# Fitting a minibinder to a phage ABA sandwich domain

How does a small protein grip a surface that is both oily and acidic? This site, on a phage ABA sandwich domain-containing protein from a marine sediment metagenome, mixes aromatic rings with carboxylates and exposed backbone. A partner has to cover the nonpolar patches while compensating polar groups for the water they lose.

The target sequence: MTSEQIARVRSEVEFSIKCEKEDIPIEGNVWAMGGNADDDLAAEALVRSGLESGNPWAWCCVKVTAKWRELEASDYLGACTYESEAEFYAEGGYFQDMQSEALATLLDLIENVQI

The starting minibinder, 64 residues long: PVEPLKVKRVLVDGRELTITVPISRAIARVWEGPGELVAEMDADESDPERAIVKVADETFSFRR

Backbone model:
């Protein structure tokens, strides 16, 4: 793709977010920062408590979609534990990196279609 | 705070698979269907910016 084509896509692309159900079981799949086994078990309990209280962000797979015209591509982040959607959007979190990854995938898709 | 997983949803030999890699670890897991773990393997981290996972002769790259 030319620089002009890339700039057009960047100016027109739309991003969306979906908090999907995480199908990965909680037991054995909650990794506390630092990797300590006791901290992992404590984190599992907090995740279960969040789900039981009805917070869908407590254990989710987040999907960020980049859409341009009729084409779209997505990036996924699994085993997410957030208090809210606002926490996911926070500066310095994963949202901006996921937008970049989804857009990179979309640009590859666009190039492959333009044979 | 909990470490999330990088995820790719892929089609390999007609099977819909989910590949997960923790952000800070080299262990990859392969899932088929809800909660069904079908493989676990080490990711190739020769490039510090990527984790490379091989499944059924296909390779998948995860950006760090």

In each trial, a script makes one or more replacements in the incumbent, the best binder so far. Every structure and every change in binding described here comes from computation, not experiment.

## Trial 1: proline 4 to phenylalanine

Changing proline 4 to phenylalanine is predicted to weaken binding. This loop proline rests against the target's Leu77 and Tyr94. Phenylalanine keeps both and also reaches target Cys80 and Tyr82, while binder Arg63 gains a salt bridge to target Asp97. Added contacts do not explain a loss; perhaps proline's rigidity matters.

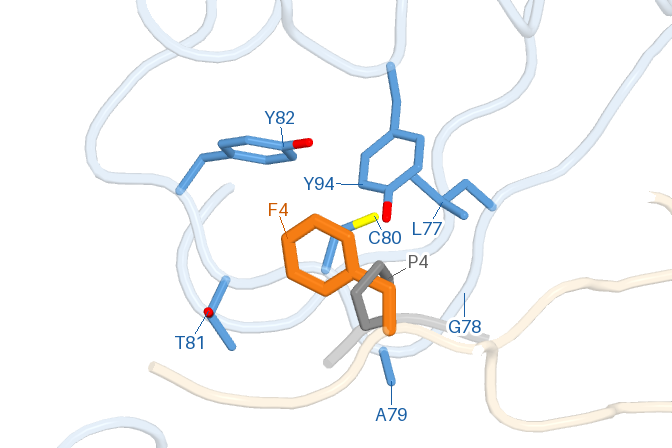
Proline 4 to phenylalanine, with the old side chain gray, the new one orange, and target residues, including Leu77, Cys80, Tyr82 and Tyr94, blue. Only one of the repeated predictions is pictured each time, with dashes for its possible hydrogen bonds; the description keeps to bonds found in a majority of the models.

## Trial 2: lysine 8 to histidine, isoleucine 23 to leucine

With lysine 8 changed to histidine and isoleucine 23 to leucine, the design ranks lower. Position 8, in the first strand, loses a faint contact with target Glu101, while loop position 23 stays against target Tyr94. Binder Lys6 even gains a salt bridge to target Asp75, so the contacts offer no clear cause.

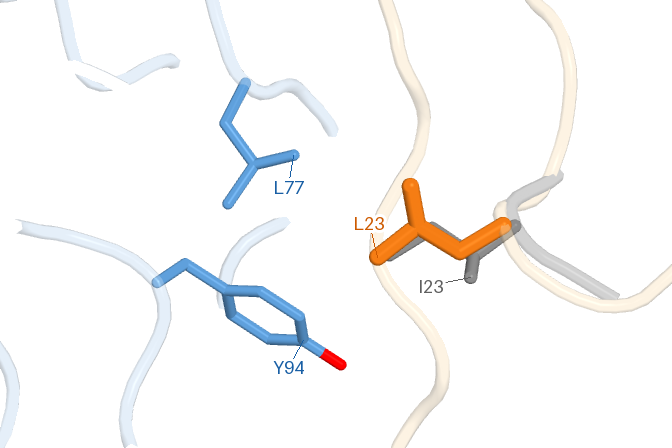
Isoleucine 23 to leucine, beside target Leu77 and Tyr94.

## Trial 3: arginine 9 to isoleucine, arginine 29 to leucine

Taking arginine 9 to isoleucine and arginine 29 to leucine is predicted to be very harmful. In the incumbent's first strand, Arg9 forms a salt bridge with target Glu20 and lies against target Tyr76. In its third, Arg29 hydrogen-bonds to target Asn29. Hydrocarbon side chains can supply neither polar link, which may be why the model cannot place this variant reliably.

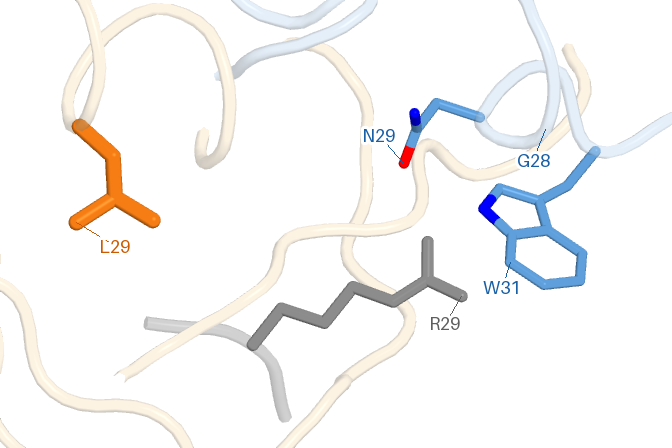
Arginine 29 to leucine, with the variant laid onto the earlier pose near target Gly28, Asn29 and Trp31.

## Trial 4: proline 1 to aspartate

The replacement of proline 1 by aspartate is predicted to be harmless, but brings no gain and is not kept. The binder's first residue stops packing against target Met33 yet retains their backbone hydrogen bond, which needs no particular side chain.

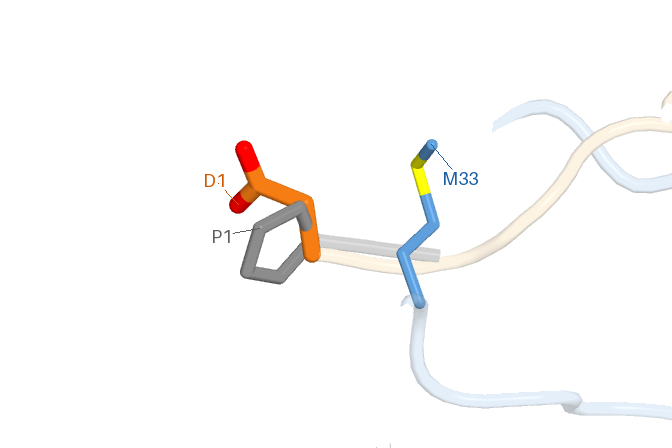
Proline 1 to aspartate, next to target Met33.

## Trial 5: arginine 9 to phenylalanine, arginine 63 to methionine

Changing arginine 9 to phenylalanine and arginine 63 to methionine makes the design far less likely to bind, by the model. The arginines pair with target Glu20 and Glu101 respectively, Arg63 from the sixth strand. Without them, no dependable bound arrangement emerges. Lost charge pairing is a plausible cause, though the blame cannot be divided.

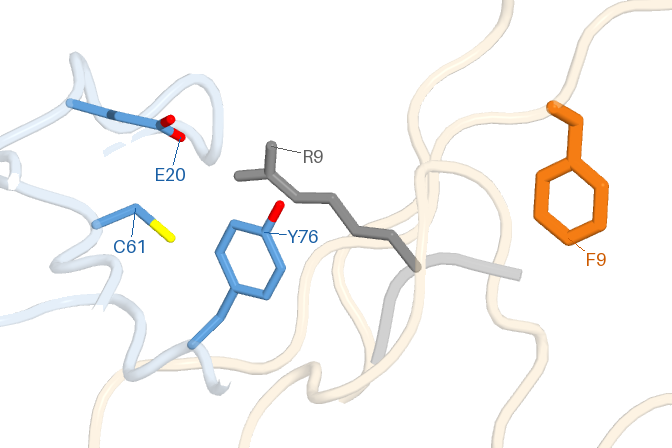
Arginine 9 to phenylalanine, superimposed on the earlier pose beside target Glu20, Cys61 and Tyr76.

## Trial 6: lysine 6 to histidine

Switching lysine 6 to histidine is predicted to strengthen binding, and the variant becomes the incumbent. Either side chain at this first-strand position only grazes target Tyr76 and Leu77. The differences appear elsewhere: binder Arg50 forms a salt bridge with target Glu101, and binder Arg63 forms one with target Asp97. Any benefit therefore seems indirect.

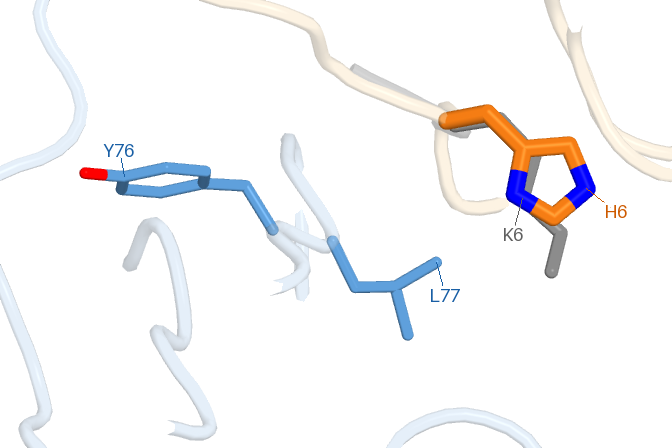
Lysine 6 to histidine, near target Tyr76 and Leu77.

## Trial 7: valine 55 to isoleucine

Going from valine 55 to isoleucine leaves the ranking essentially unchanged, so the incumbent stays. This fifth-strand position makes no lasting contact with the target, with or without the extra carbon.

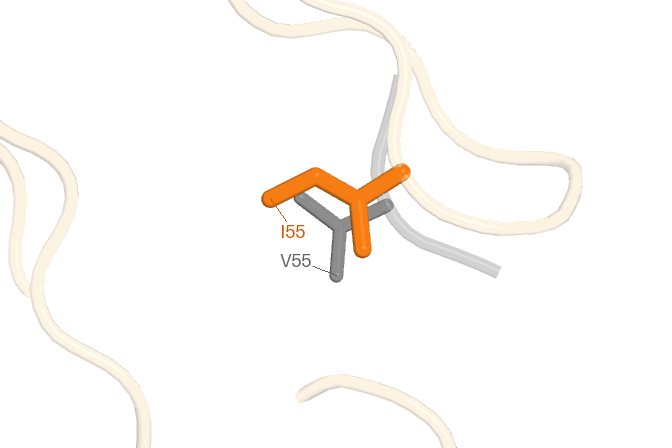
Valine 55 to isoleucine, with no target residue close enough to draw.

## Trial 8: leucine 5 to glutamine

Changing leucine 5 to glutamine is predicted to be neutral and is not carried forward. This first-strand residue loses its packing against target Gly78, but keeps their backbone hydrogen bond and its contact with target Ala79. The backbone probably does much of the work here.

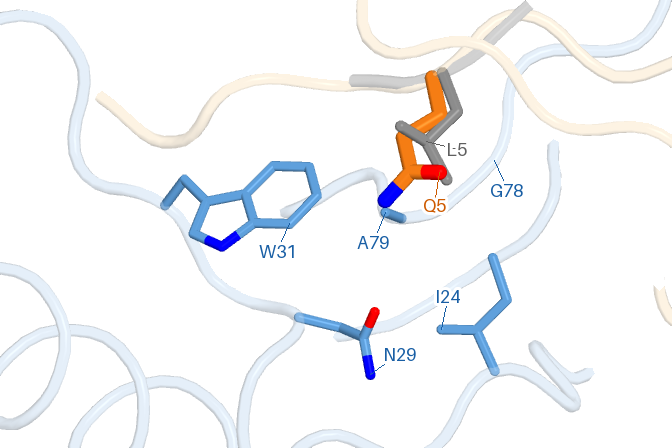
Leucine 5 to glutamine, among target residues including Trp31, Gly78 and Ala79.

## Trial 9: arginine 50 to asparagine

With arginine 50 changed to asparagine, the design ranks about level with the incumbent, which remains. The shorter, neutral side chain gives up the fifth strand's salt bridge to target Glu101. That bridge appeared in trial 6, so it is unlikely to explain that gain by itself.

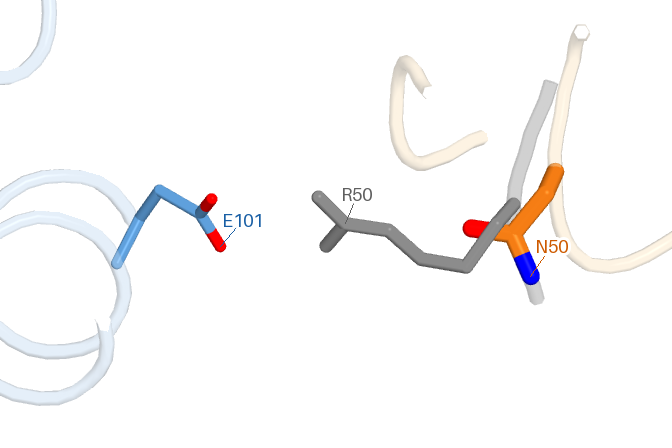
Arginine 50 to asparagine, shown with target Glu101.

## Trial 10: arginine 9 to tryptophan, proline 22 to tyrosine

Together, arginine 9 to tryptophan and proline 22 to tyrosine are predicted to weaken binding greatly. Tryptophan cannot reproduce the salt bridge to target Glu20, and tyrosine adds bulk where the second strand meets target Trp31. The model finds no convincing placement. Every variant lacking binder Arg9 has fared this way, though always with a second replacement.

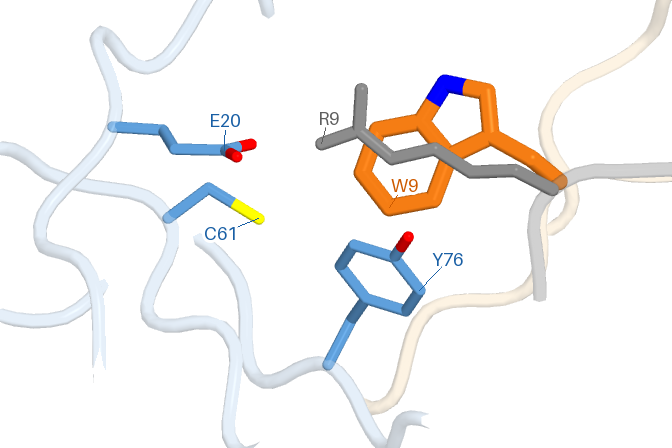
Arginine 9 to tryptophan, with target Glu20, Cys61 and Tyr76.

## Trial 11: histidine 6 to lysine, proline 22 to asparagine

Changing histidine 6 to lysine and proline 22 to asparagine is predicted to be helpful, and both pass into the new incumbent. The restored Lys6 only brushes the target, while Asn22 lies against target Trp31 as proline did.

Elsewhere, binder Arg25 gains a salt bridge to target Asp40, binder Arg29 hydrogen-bonds to the backbone of target Gly28, and binder Trp31 settles against target Asn29. A backbone hydrogen bond between binder Val7 and target Tyr76 is lost. Removing proline's constraint may let the following loop and strand fit better.

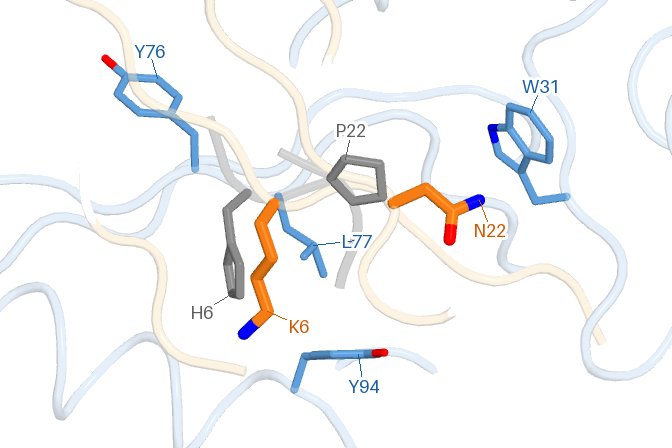
Histidine 6 to lysine and proline 22 to asparagine, with target Trp31, Tyr76, Leu77 and Tyr94.

## Trial 12: proline 1 to glycine, aspartate 13 to glutamate

Proline 1 to glycine, combined with aspartate 13 to glutamate, makes little predicted difference, and neither is kept. Glycine preserves the backbone hydrogen bond to target Met33 without proline's packing. Loop position 13 has no stable partner on the target in either form.

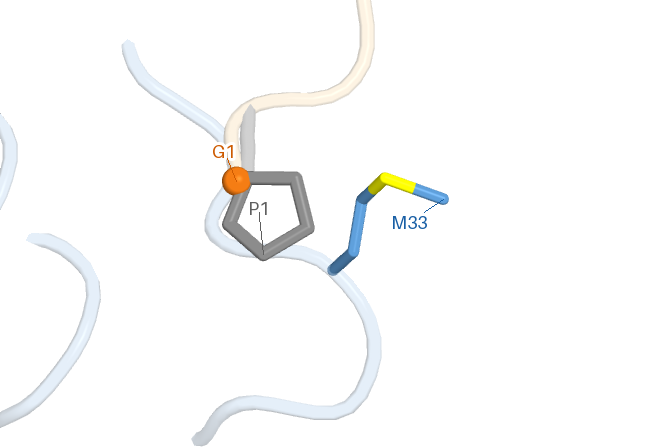
Proline 1 to glycine, beside target Met33.

## Trial 13: arginine 29 to lysine, tryptophan 31 to alanine

After changing arginine 29 to lysine and tryptophan 31 to alanine, the design ranks far lower. Lysine keeps the charge but loses arginine's hydrogen bonds to target Gly28 and Asn29. Alanine loses the broad ring that covered target Ile24, Pro25 and Asn29. The next binder loop also lets go of target Asp23. New contacts along the first strand apparently cannot compensate for these two third-strand replacements.

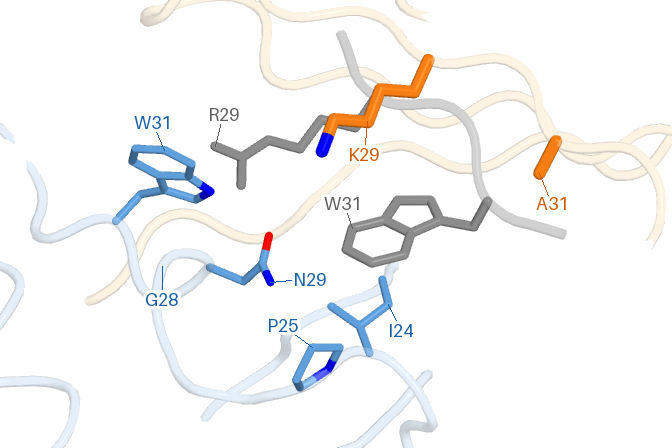
Arginine 29 to lysine and tryptophan 31 to alanine, near target Ile24, Pro25, Gly28 and Asn29.

## Trial 14: proline 1 to glycine

On its own, proline 1 to glycine is predicted to be harmless, and the incumbent stands. Again the packing against target Met33 disappears while the backbone hydrogen bond survives, suggesting that the ring is dispensable.

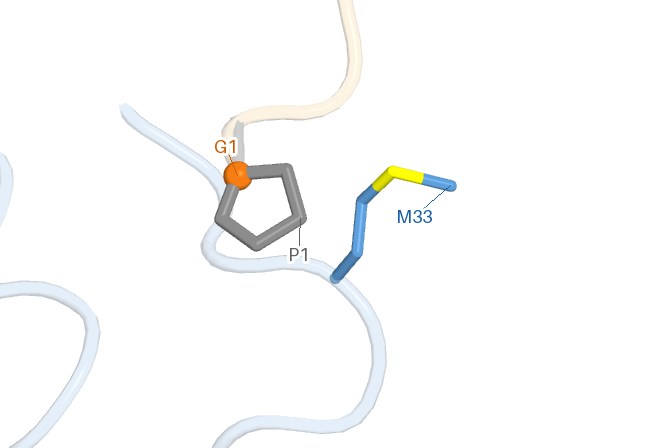
Proline 1 to glycine, shown with target Met33.

## Trial 15: proline 34 to alanine, arginine 63 to phenylalanine

Taking proline 34 to alanine and arginine 63 to phenylalanine leaves the design much less likely to bind, by the model. Ala34 barely reaches target Asp23, and its loop neighbor Gly35 loses a backbone hydrogen bond to that residue. Phe63 forfeits the salt bridge to target Glu101, which now sits near the binder's like-charged Glu49. A looser loop and charge repulsion could both contribute.

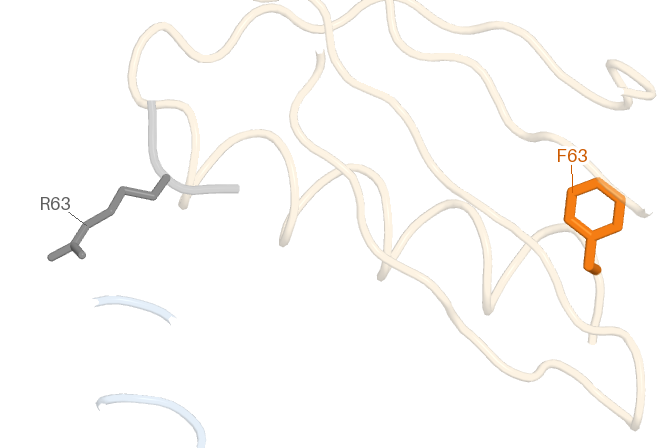
Arginine 63 to phenylalanine, with the old binder laid onto the new pose and no target residue near enough to draw.

## Trial 16: arginine 25 to asparagine, glycine 35 to lysine

Changing arginine 25 to asparagine and glycine 35 to lysine is predicted to do substantial harm. From its loop, Arg25 lies against target Trp31, hydrogen-bonds to the backbone of target Ala32 and pairs with target Asp40. Asparagine manages only a glancing contact with the tryptophan. Lys35 loses the backbone bond to target Asp23, perhaps because that loop needs glycine's conformational freedom. Either replacement could be responsible.

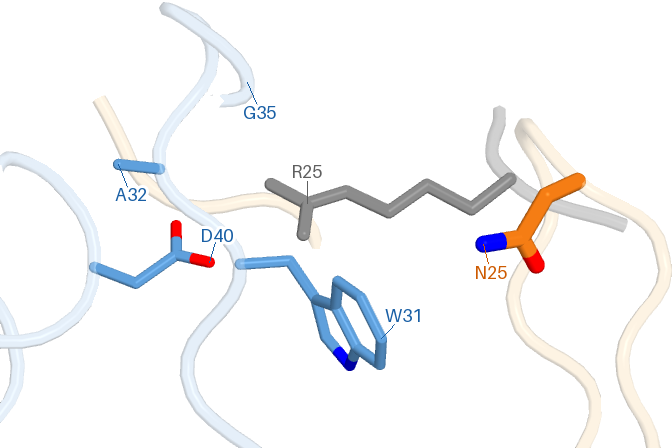
Arginine 25 to asparagine, near target Trp31, Ala32 and Asp40.

## Trial 17: aspartate 13 to glutamate

Aspartate 13 to glutamate alone ranks about the same and is not adopted. The loop side chain grows longer and keeps its charge, but still makes no persistent contact with the target.

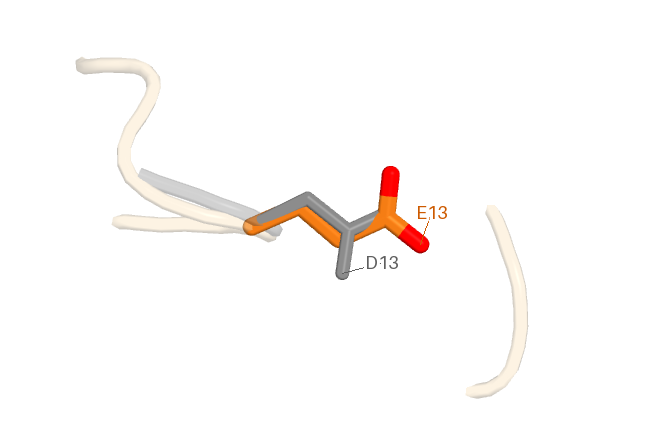
Aspartate 13 to glutamate, with no target residue within drawing range.

## What this target wants

The best design overall comes from trial 11: PVEPLKVKRVLVDGRELTITVNISRAIARVWEGPGELVAEMDADESDPERAIVKVADETFSFRR

It ranks far higher than the start, with a confidently predicted interface. Because position 6 returns to lysine, the only net replacement is proline 22 to asparagine, which therefore accounts for that predicted gain.

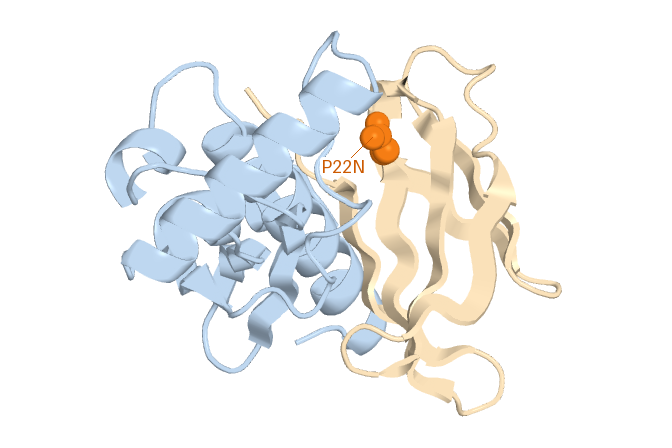
The final complex, with the target pale blue, the binder pale orange and the side chain that differs from the start as orange spheres.

The predictions favor a binder whose first few residues hydrogen-bond to the target's backbone, with proline rather than phenylalanine at position 4. They prefer asparagine to proline at position 22, beside target Trp31. Binder positions 1, 5, 13, 50 and 55 tolerate the replacements tried.

They also favor arginines at binder positions 9, 25 and 63, facing target Glu20, Asp40 and Glu101, and another at 29 for hydrogen bonds to target Gly28 and Asn29. Binder Trp31 supplies a broad aromatic face, and Pro34 and Gly35 hold a loop against target Asp23. These residues are changed only in pairs, so their individual worth is uncertain. Even so, the predictions argue against trading those arginines for hydrophobic or shorter side chains, shrinking the tryptophan, or disturbing the proline-glycine loop.